# Mutating a nanobody against an endonuclease/exonuclease/phosphatase family protein

Target, from Pseudonocardiaceae (possibly a single domain): ARMVTWVRFADRRTGAELVVLNTHFDDQSDNARLRSAQLVRDRINGFTPGLAVVLTGDFNAPAERSATYDTLVTGAGLTDSWLAAAHRRTPRYTTWHDYRPLRENGRRIDWILTRGPVTVRAAAINTFTRDGQFPSDHLPVQALITVG

Starting nanobody, numbered sequentially rather than by an antibody scheme: QVQLQESGGGLVQAGGSLRLSCAASERTFSIGTMGWFRQGPGKEREFAAAIIWSVGITYYADSVKGRFTISRDNDKNTVYLQMNSLKPDDTAVYYCAATRDIILGINGFPDFFDYWGQGTQVTVSS

Modelled complex:
């Protein structure tokens, strides 16, 4: 079981409120991941309707094809930023590469999900290296958003 | 448009500290994210730190975590990079960057930044 952290912010440009949640789901148990998704869903469904919400993390489950994903997307009304983005700046890389050659169109287990008045202008799965080496066995997922 | 002016670079001995500043020409309510990139001799420009100006969330490259701190001064339209425990490998031109949008999950993506300063040199001697 992993902790979910969250903080409520006010966007000083617009006065709109934004809640950002960050989490890391269990890497070994489908049941633990599903329980975590259910807790996060219930937390998000307790927020005021219309509040901008961003949920990010390593979910250790494939986007679009897992109970974990369905619990969050359907159950909490979240939007998958990769799918919603107006522009995708990179190929759809598999986000866990384990320091091996990059693969496309495989599992995305790292996601940015949004709810409320959030427009996703761009998304990327970043392949940055330093001196030819990746800093992590996961590629960072990124989104460019407007709130309001 | 938005103009960015860096200051505070210079020569410092290893183990020392410097504080970089970046003043933006527009008020903070028009800028969503500001950050710092750096380019060492013979190297590619790389991400160092960013702050989502409008909400205060910060991000750091692994190579600078624990040593660098990004902060903002809303009244002065200025972002700061406090650099402590400097190493010769930190020698680089440091560039301030900004965009009007919120960037989530930042690490190493200069393409999301629309505005760039001219850079300030930081040199760390052994």
């Amino acid at each position: 079981a992993r902790m979910v952290t969250w903080v409520r912010f006010a966007d000083r440009r617009t006065g709109a409120e934004l809640v950002v949640l960050n989490t890391h789901f269990d890497d070994q148990s489908d049941n633990a991941r599903l329980r975590s998704a259910q807790l996060v869903r219930d937390r998000i469904n307790g927020f005021t309707p219309g509040l901008a919400v961003v949920l990010t993390g390593d979910f250790n489950a494939p986007a679009e094809r897992s109970a974990t994903y369905d619990t969050l997307v359907t159950g909490a009304g979240l939007t998958d930023s990769w799918l919603a983005a107006a522009h995708r700046r990179t190929p759809r890389y598999t986000t866990w590469h384990d320091y091996r050659p990059l693969r496309e169109n495989g599992r995305r287990i790292d996601w940015i999900l949004t709810r409320g008045p959030v427009t996703v202008r761009a998304a990327a799965i970043n392949t940055f290296t330093r001196d030819g080496q990746f800093p992590s066995d996961h590629l960072p997922v990124q989104a460019l958003i407007t709130v309001g | 448009q938005v103009q960015l002016q860096e200051s505070g670079g210079g020569l410092v001995q290893a183990g020392g500290s410097l504080r970089l500043s970046c003043a933006a020409s527009e008020r903070t309510f028009s800028i969503g994210t500001m950050g710092w990139f750096r380019q060492g001799p013979g190297k590619e420009r790389e991400f160092a730190a960013a702050i989502i100006w409008s909400v205060g969330i910060t991000y750091y490259a692994d190579s600078v975590k624990g040593r660098f701190t990004i902060s903002r001064d809303n009244d002065k339209n200025t972002v700061y990079l406090q650099m402590n425990s400097l190493k010769p490998d930190d020698t680089a031109v440091y560039y301030c960057a900004a965009t009007r949008d919120i960037i989530l999950g930042i690490n190493g993506f200069p393409d999301f930044f629309d505005y760039w300063g001219q850079g300030t040199q930081v040199t760390v001697s052994s």

All structures and binding effects here are predicted by computer, not measured in a laboratory.

## 1. V55→I and G105→R

The binder's V55, in CDR2, rests against target F9 and D11, while G105 in CDR3 hydrogen-bonds through its backbone to target Q142. What happens when both grow?

Predicted affinity is much lower, and the starting design remains the incumbent, the best so far. The mutant cannot be placed reliably on the target. Crowding at either site is possible.

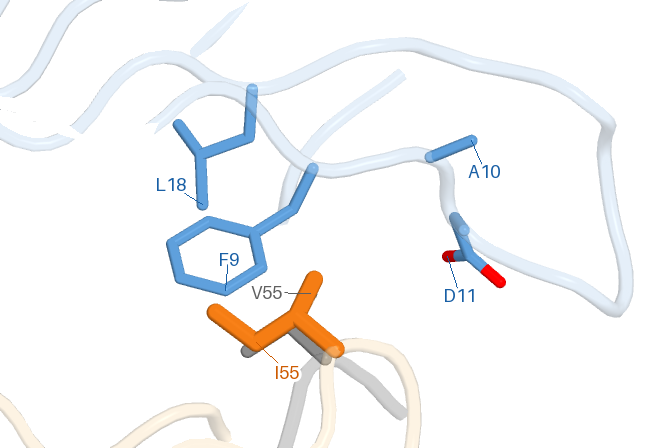
V55→I near target F9, D11 and L18, with the old side chain gray, the new one orange and target residues blue. Here and below, any dashes link polar atoms that lie close in one sampled model; the description keeps to bonds found in a majority of the models.

## 2. I103→W and F112→D

In CDR3, I103 touches target L144, and F112 touches target A122 and L144. How do a large ring and an acid fare here?

The modelled interaction gets far weaker, with no dependable binding geometry. Aspartate probably suits this nonpolar patch poorly, though tryptophan may also be too bulky.

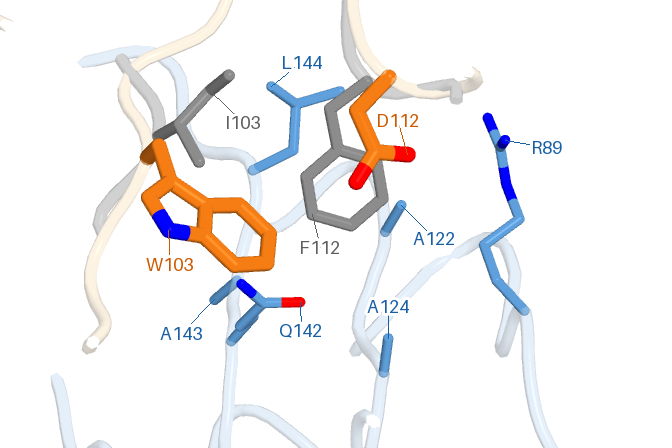
F112→D and I103→W, laid onto the earlier design's pose, near target A122 and L144.

## 3. I102→A and F112→L

The binder's I102 pairs its backbone with that of target I145 and leans on that residue, while F112 covers target A122 and L144. Will smaller nonpolar side chains serve?

Predicted affinity is far lower, and the binding position becomes uncertain. Both mutations remove hydrophobic surface, which may leave CDR3 poorly anchored.

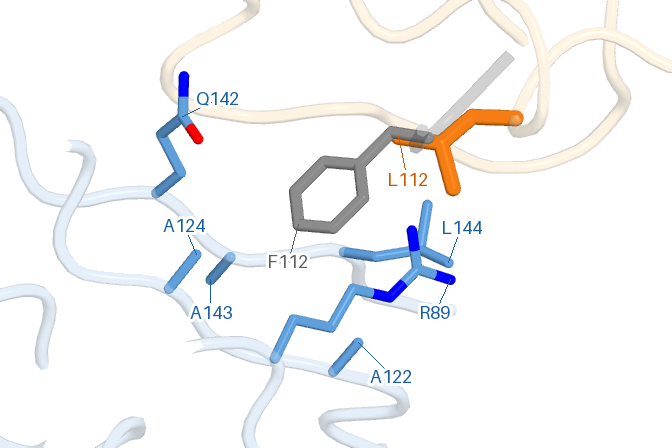
F112→L near target A122, A124 and L144.

## 4. V55→D and F109→K

V55 meets target F9 and D11, and CDR3's F109 lies against target T90, A124, N126 and Q142. What does charge do at these sites?

The modelled interaction becomes much weaker, and no trustworthy arrangement emerges. Aspartate might repel target D11, while lysine gives up a broad aromatic face.

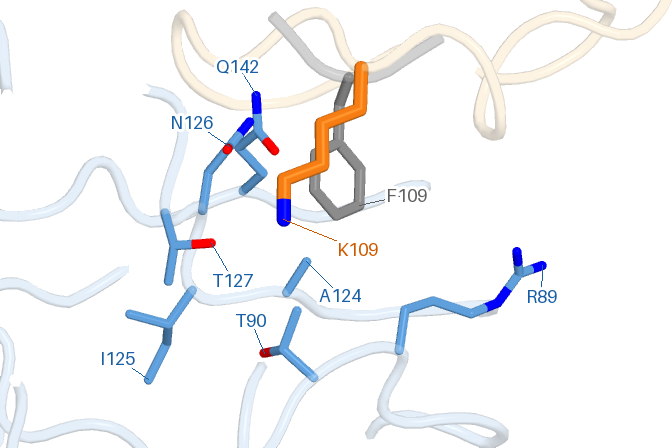
F109→K, laid onto the earlier design's pose, near target T90, A124, N126 and Q142.

## 5. F29→W and S54→L

F29 in CDR1 only grazes target R12. S54 in CDR2 touches target D11 and R13 and shares a backbone hydrogen bond with R12. What follows from enlarging both?

Predicted affinity is lower, so the starting design stays. W29 reaches target R13, and L54 meets target D11 and L18, but the backbone bond to R12 disappears. Leucine may push CDR2 out of position.

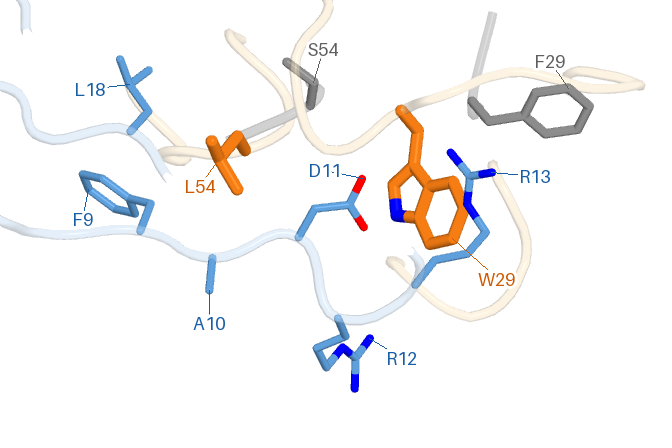
S54→L and F29→W near target D11, R12, R13 and L18.

## 6. L104→I and I106→N

CDR3's L104 nestles among target V54, I112 and I145, with its backbone bonded to that of target A143. I106 just brushes target Q142. How does the target take an isomer at one site and an amide at the other?

The modelled interaction gets stronger, and this mutant becomes the incumbent. I104 keeps leucine's contacts, N106 replaces G105 as a backbone partner of target Q142, and N107 reaches target P140. The loop may settle better with a polar residue at 106, but the mutations' shares cannot be separated.

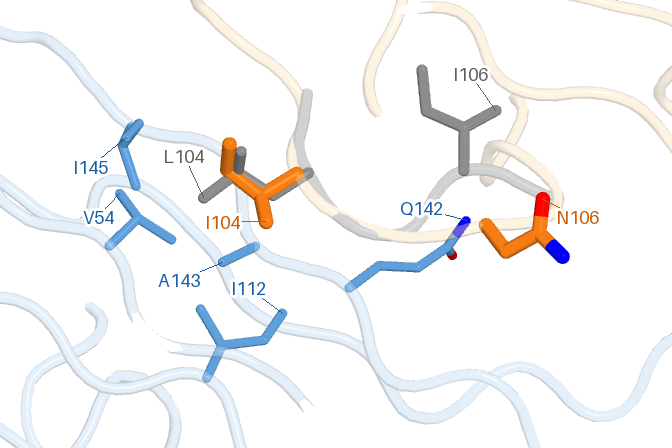
L104→I and I106→N near target V54, I112, Q142 and I145.

## 7. I102→Y and N107→L

I102 lies along target I145, backbone to backbone. N107 touches target P140 and makes backbone hydrogen bonds to target N126 and Q142. What do tyrosine and leucine bring?

Predicted affinity ends up far lower than the incumbent's. Y102 keeps the pairing, reaches target F9 and V147, and hydrogen-bonds to target D11, but L107 retains only a faint contact with Q142. The lost bonds may outweigh the gains, or tyrosine may strain the fit.

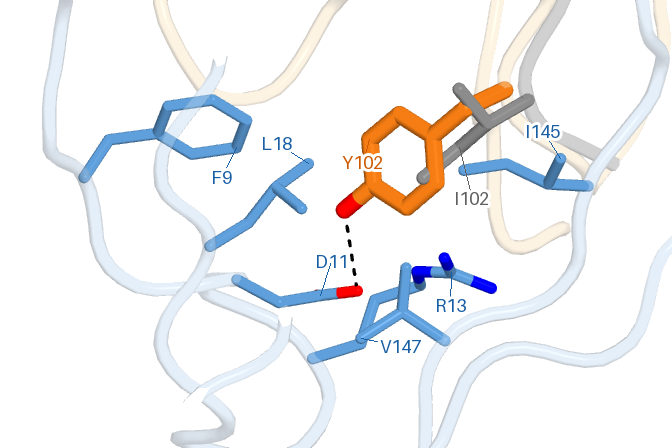
I102→Y near target F9, D11, I145 and V147.

## 8. S54→A and D101→L

S54 touches target D11. CDR3's D101 forms a salt bridge with target R121, hydrogen-bonds to T146 and contacts L144. What happens when both turn nonpolar?

The modelled interaction is weaker. A54 makes no lasting contact, and L101 lies against target R121 and L144 without the salt bridge or hydrogen bond. Nonpolar contact seems a poor substitute for the acid's pairing, though losing serine may matter too.

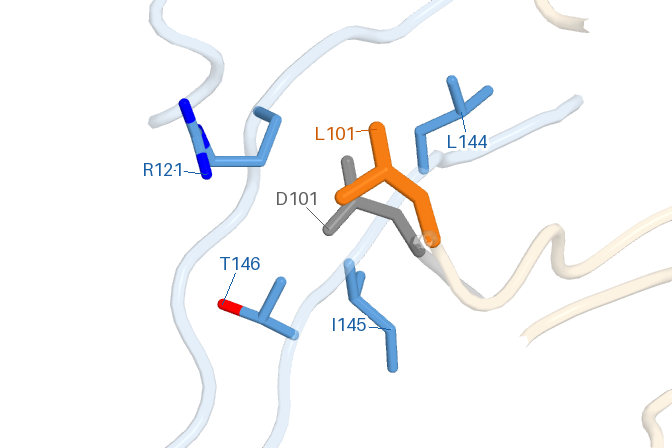
D101→L near target R121, L144 and T146.

## 9. N107→R and D111→N

N107 bonds through its backbone to target N126 and Q142 and touches P140, while D111, also in CDR3, skims target R89. How does a more positive loop fare?

Predicted affinity is lower. R107 reaches target F128 and N111 gains a backbone bond to target R89, but the bonds from 107 to N126 and from N106 to Q142 vanish. Arginine may disturb the loop's local shape.

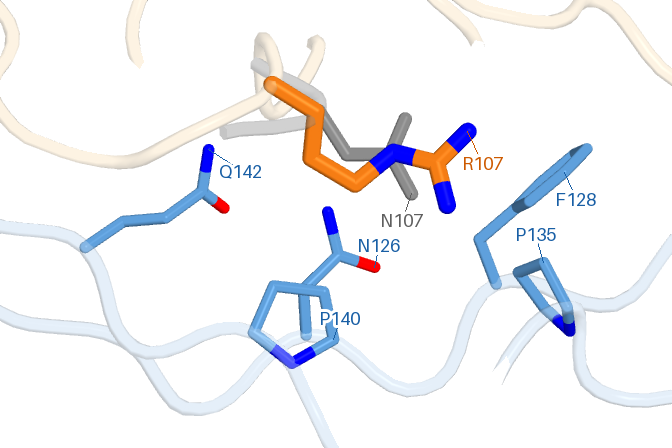
N107→R near target N126, F128, P140 and Q142.

## 10. V55→G and T99→V

In the incumbent, V55 only lightly touches target F9 and L18, and T99 in CDR3 has no consistent partner. What comes of removing one side chain and making the other nonpolar?

The modelled interaction gets stronger, giving a new incumbent. V99 meets target L144. G55 makes little contact itself, but the binder's I52 and S54 now reach target F9, and S54 hydrogen-bonds to the backbone of target R12. Glycine may let CDR2 settle closer while valine extends the hydrophobic contact.

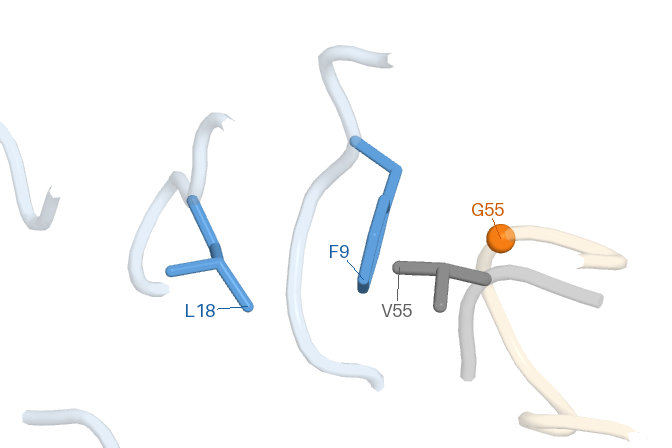
V55→G near target F9 and L18.

## 11. S54→A and G55→N

S54 touches target F9 and bonds to the backbone of R12, while G55 grazes target V7 and F9. What if the hydroxyl goes and its neighbour gains an amide?

Predicted affinity is much lower. N55 contacts target F9, but A54 merely brushes target A10, and the binder's I57 loses target V20. This turn probably favors a hydroxyl followed by very little bulk.

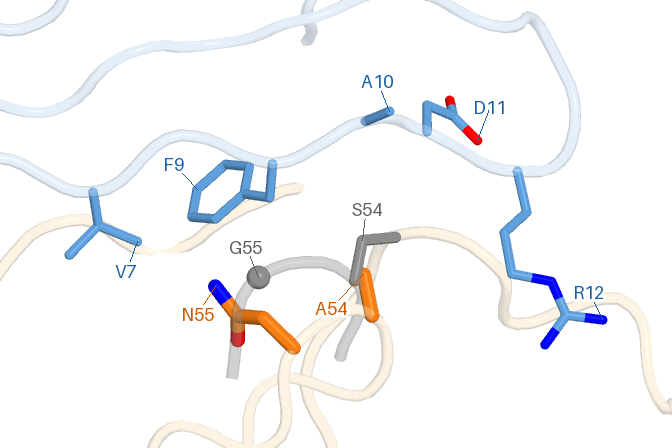
S54→A and G55→N near target F9, A10 and R12.

## 12. F109→V and F112→L

F109 touches target R89, T90 and A124, with a backbone bond to Q142. F112 spreads across target R89, A122–A124 and Q142–L144. Can aliphatic side chains do the same work?

The modelled interaction gets far weaker. V109 contacts target N126 instead, and L112 only skims the old site. Broad rings seem better able to cover this surface, where small alanines lie side by side.

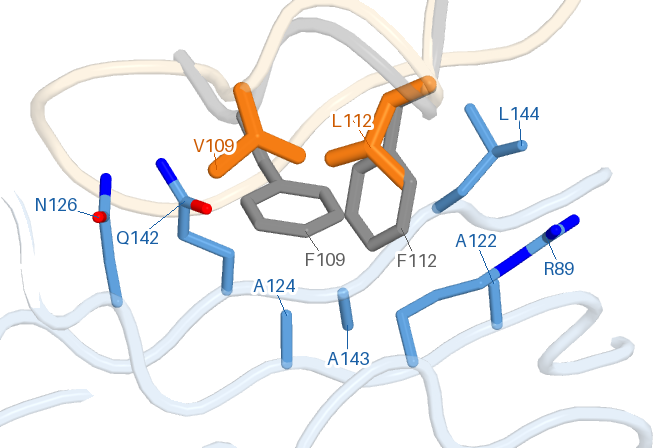
F112→L and F109→V near target R89, A122, A124, N126 and L144.

## 13. I102→W and I104→D

I102 pairs with target I145. I104 sits among target V54, T56, I112 and I145, its backbone bonded to A143. How are tryptophan and aspartate received?

Predicted affinity is far lower, and the mutant has no reliable placement. Burying a charge in a hydrophobic pocket is probably costly, and tryptophan may add crowding.

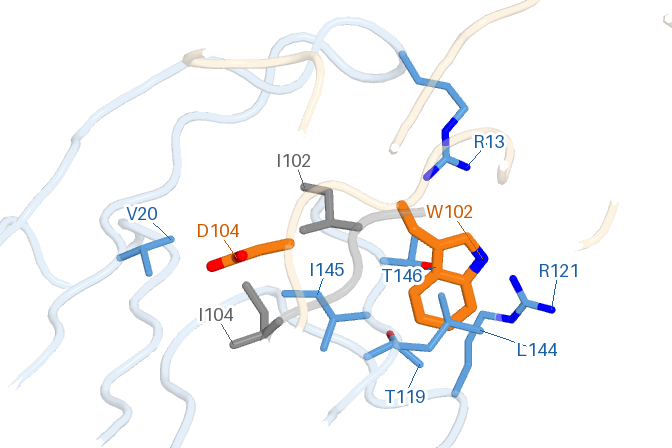
I104→D and I102→W, laid onto the earlier design's pose, near target V20, L144 and I145.

## 14. N107→M and G108→R

In the incumbent's CDR3, N107 makes only slight contact with target Q142, and G108 with target N126 and Q142. What do longer side chains do here?

The modelled interaction turns much weaker. M107 still only grazes Q142, R108 finds no stable partner, and the framework's E46 loses contact with target F128. The local contacts explain little, but asparagine and glycine may support a turn that these replacements distort.

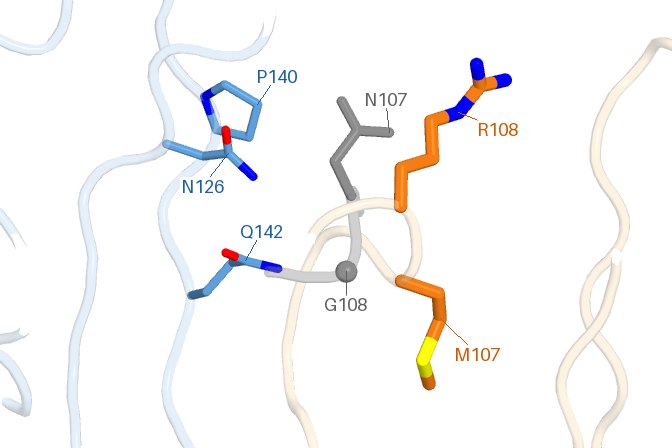
G108→R and N107→M near target N126, P140 and Q142.

## 15. I57→Y and I102→L

CDR2's I57 rests on target V7 and V20, and I102 pairs with target I145. How much does side-chain shape matter?

Predicted affinity is lower. L102 preserves isoleucine's contacts, while Y57 trades target V20 for F9, and D101 loses a salt bridge it has formed with target R13. The ring may shift the binder, or leucine may support the strand pairing less well than a β-branched residue.

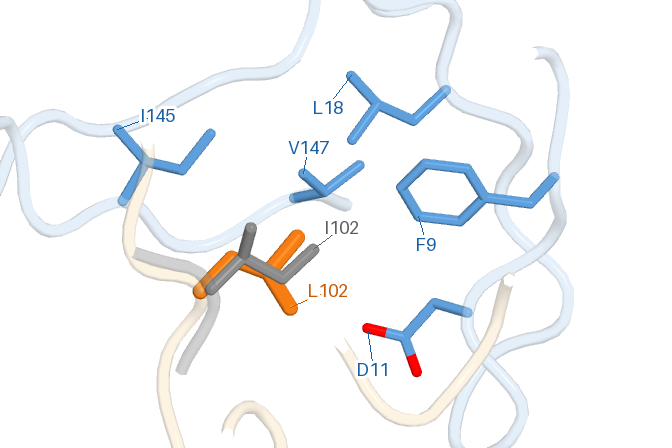
I102→L near target F9, L18, I145 and V147.

## 16. F29→E and W53→L

F29 in CDR1 and W53 in CDR2 each make glancing contact with target R12. What happens when these rings give way to an acid and a leucine?

The modelled interaction gets stronger, and the mutant takes over as incumbent. E29 forms a salt bridge with target R12 and a backbone bond with R13, while L53 has no persistent contact. The binder's R100 also bonds to target R13, and I104 reaches target V20. Charge pairing is a plausible reason, though removing tryptophan may contribute.

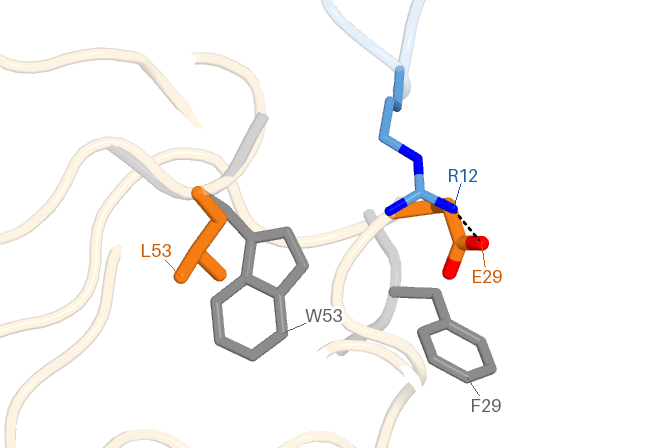
F29→E and W53→L near target R12.

## 17. P110→A and F113→Y

Neither P110 nor F113, both in CDR3, has a steady partner on the target. Do mutations here matter?

Predicted affinity is about the same, and the incumbent stays. Neither new residue engages the target, which probably explains the tolerance.

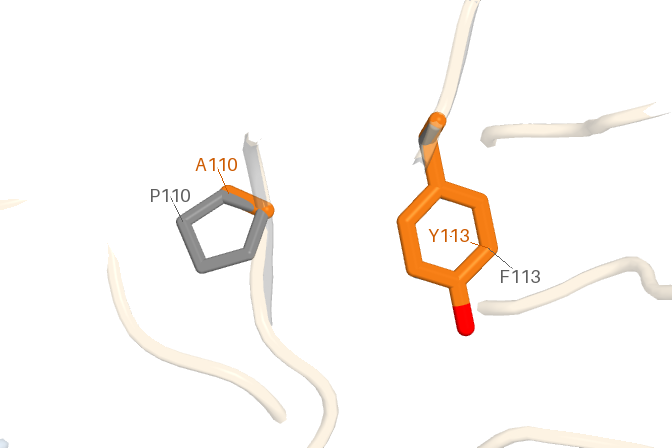
P110→A and F113→Y, with no target residue close enough to be drawn.

## 18. D101→I and F112→M

D101 forms salt bridges with target R13 and R121 and hydrogen-bonds to T146. F112 covers target A122–A124 and Q142–L144. How do isoleucine and methionine compare?

The modelled interaction is far weaker, with no credible binding arrangement. Isoleucine cannot pair with arginine and methionine lacks a flat ring, so either could be responsible.

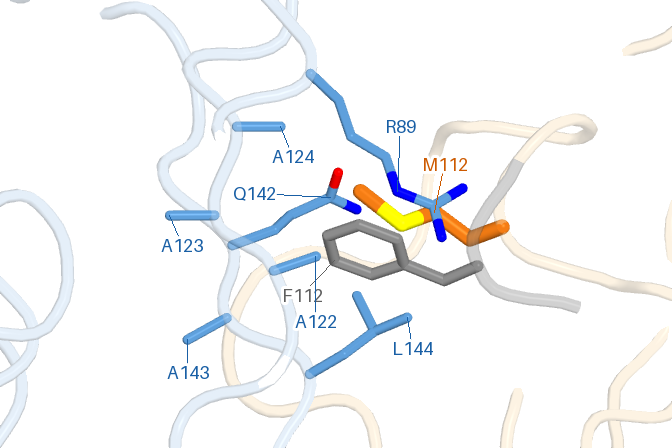
F112→M near target A122, A124, Q142 and L144.

## What this target wants from a binder

The best design is mutant 16, which carries F29→E, W53→L, V55→G, T99→V, L104→I and I106→N. Its interface is modelled with confidence, and its predicted affinity is much higher than the starting design's.

Final sequence: QVQLQESGGGLVQAGGSLRLSCAASERTESIGTMGWFRQGPGKEREFAAAIILSGGITYYADSVKGRFTISRDNDKNTVYLQMNSLKPDDTAVYYCAAVRDIIIGNNGFPDFFDYWGQGTQVTVSS

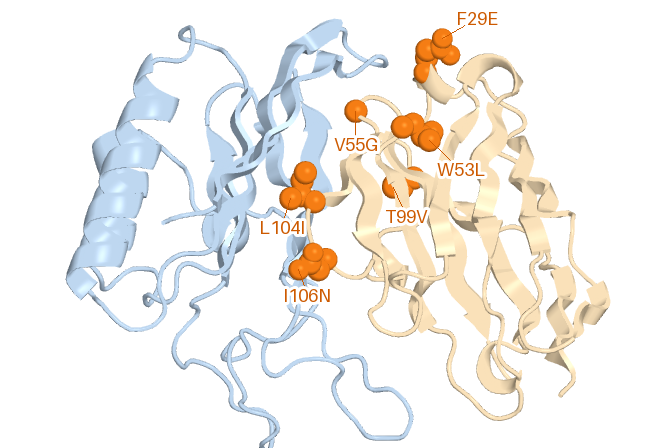
The final complex, with the target pale blue, the binder pale orange and side chains that differ from the start as orange spheres.

Every mutant changes two positions, so preferences for single residues are inferences. The predictions favor a CDR3 that pairs its backbone with target A143 and I145, using isoleucine at 102 and a branched hydrophobic residue at 104. V99 adds contact with target L144. Phenylalanines at 109 and 112 cover the surface around target A124, and the N106–N107–G108 stretch lies beside target Q142.

In CDR2, the predictions favor serine at 54, glycine at 55 and isoleucine at 57, close to target F9. They also favor acids facing the target's arginines: E29 for R12, and D101 for R13 and R121. The framework's E46 and D89 pair with target R130, although neither is tested by mutation.

The modelled results argue against charge at 104, 109 or 112, smaller replacements for the phenylalanines at 109 and 112, and loss of the acid at 101. They also discourage replacing I102 or adding bulk at 54, 55, 107 or 108. Extra contacts alone do not ensure higher predicted affinity, especially when they come at the cost of hydrogen bonds or salt bridges.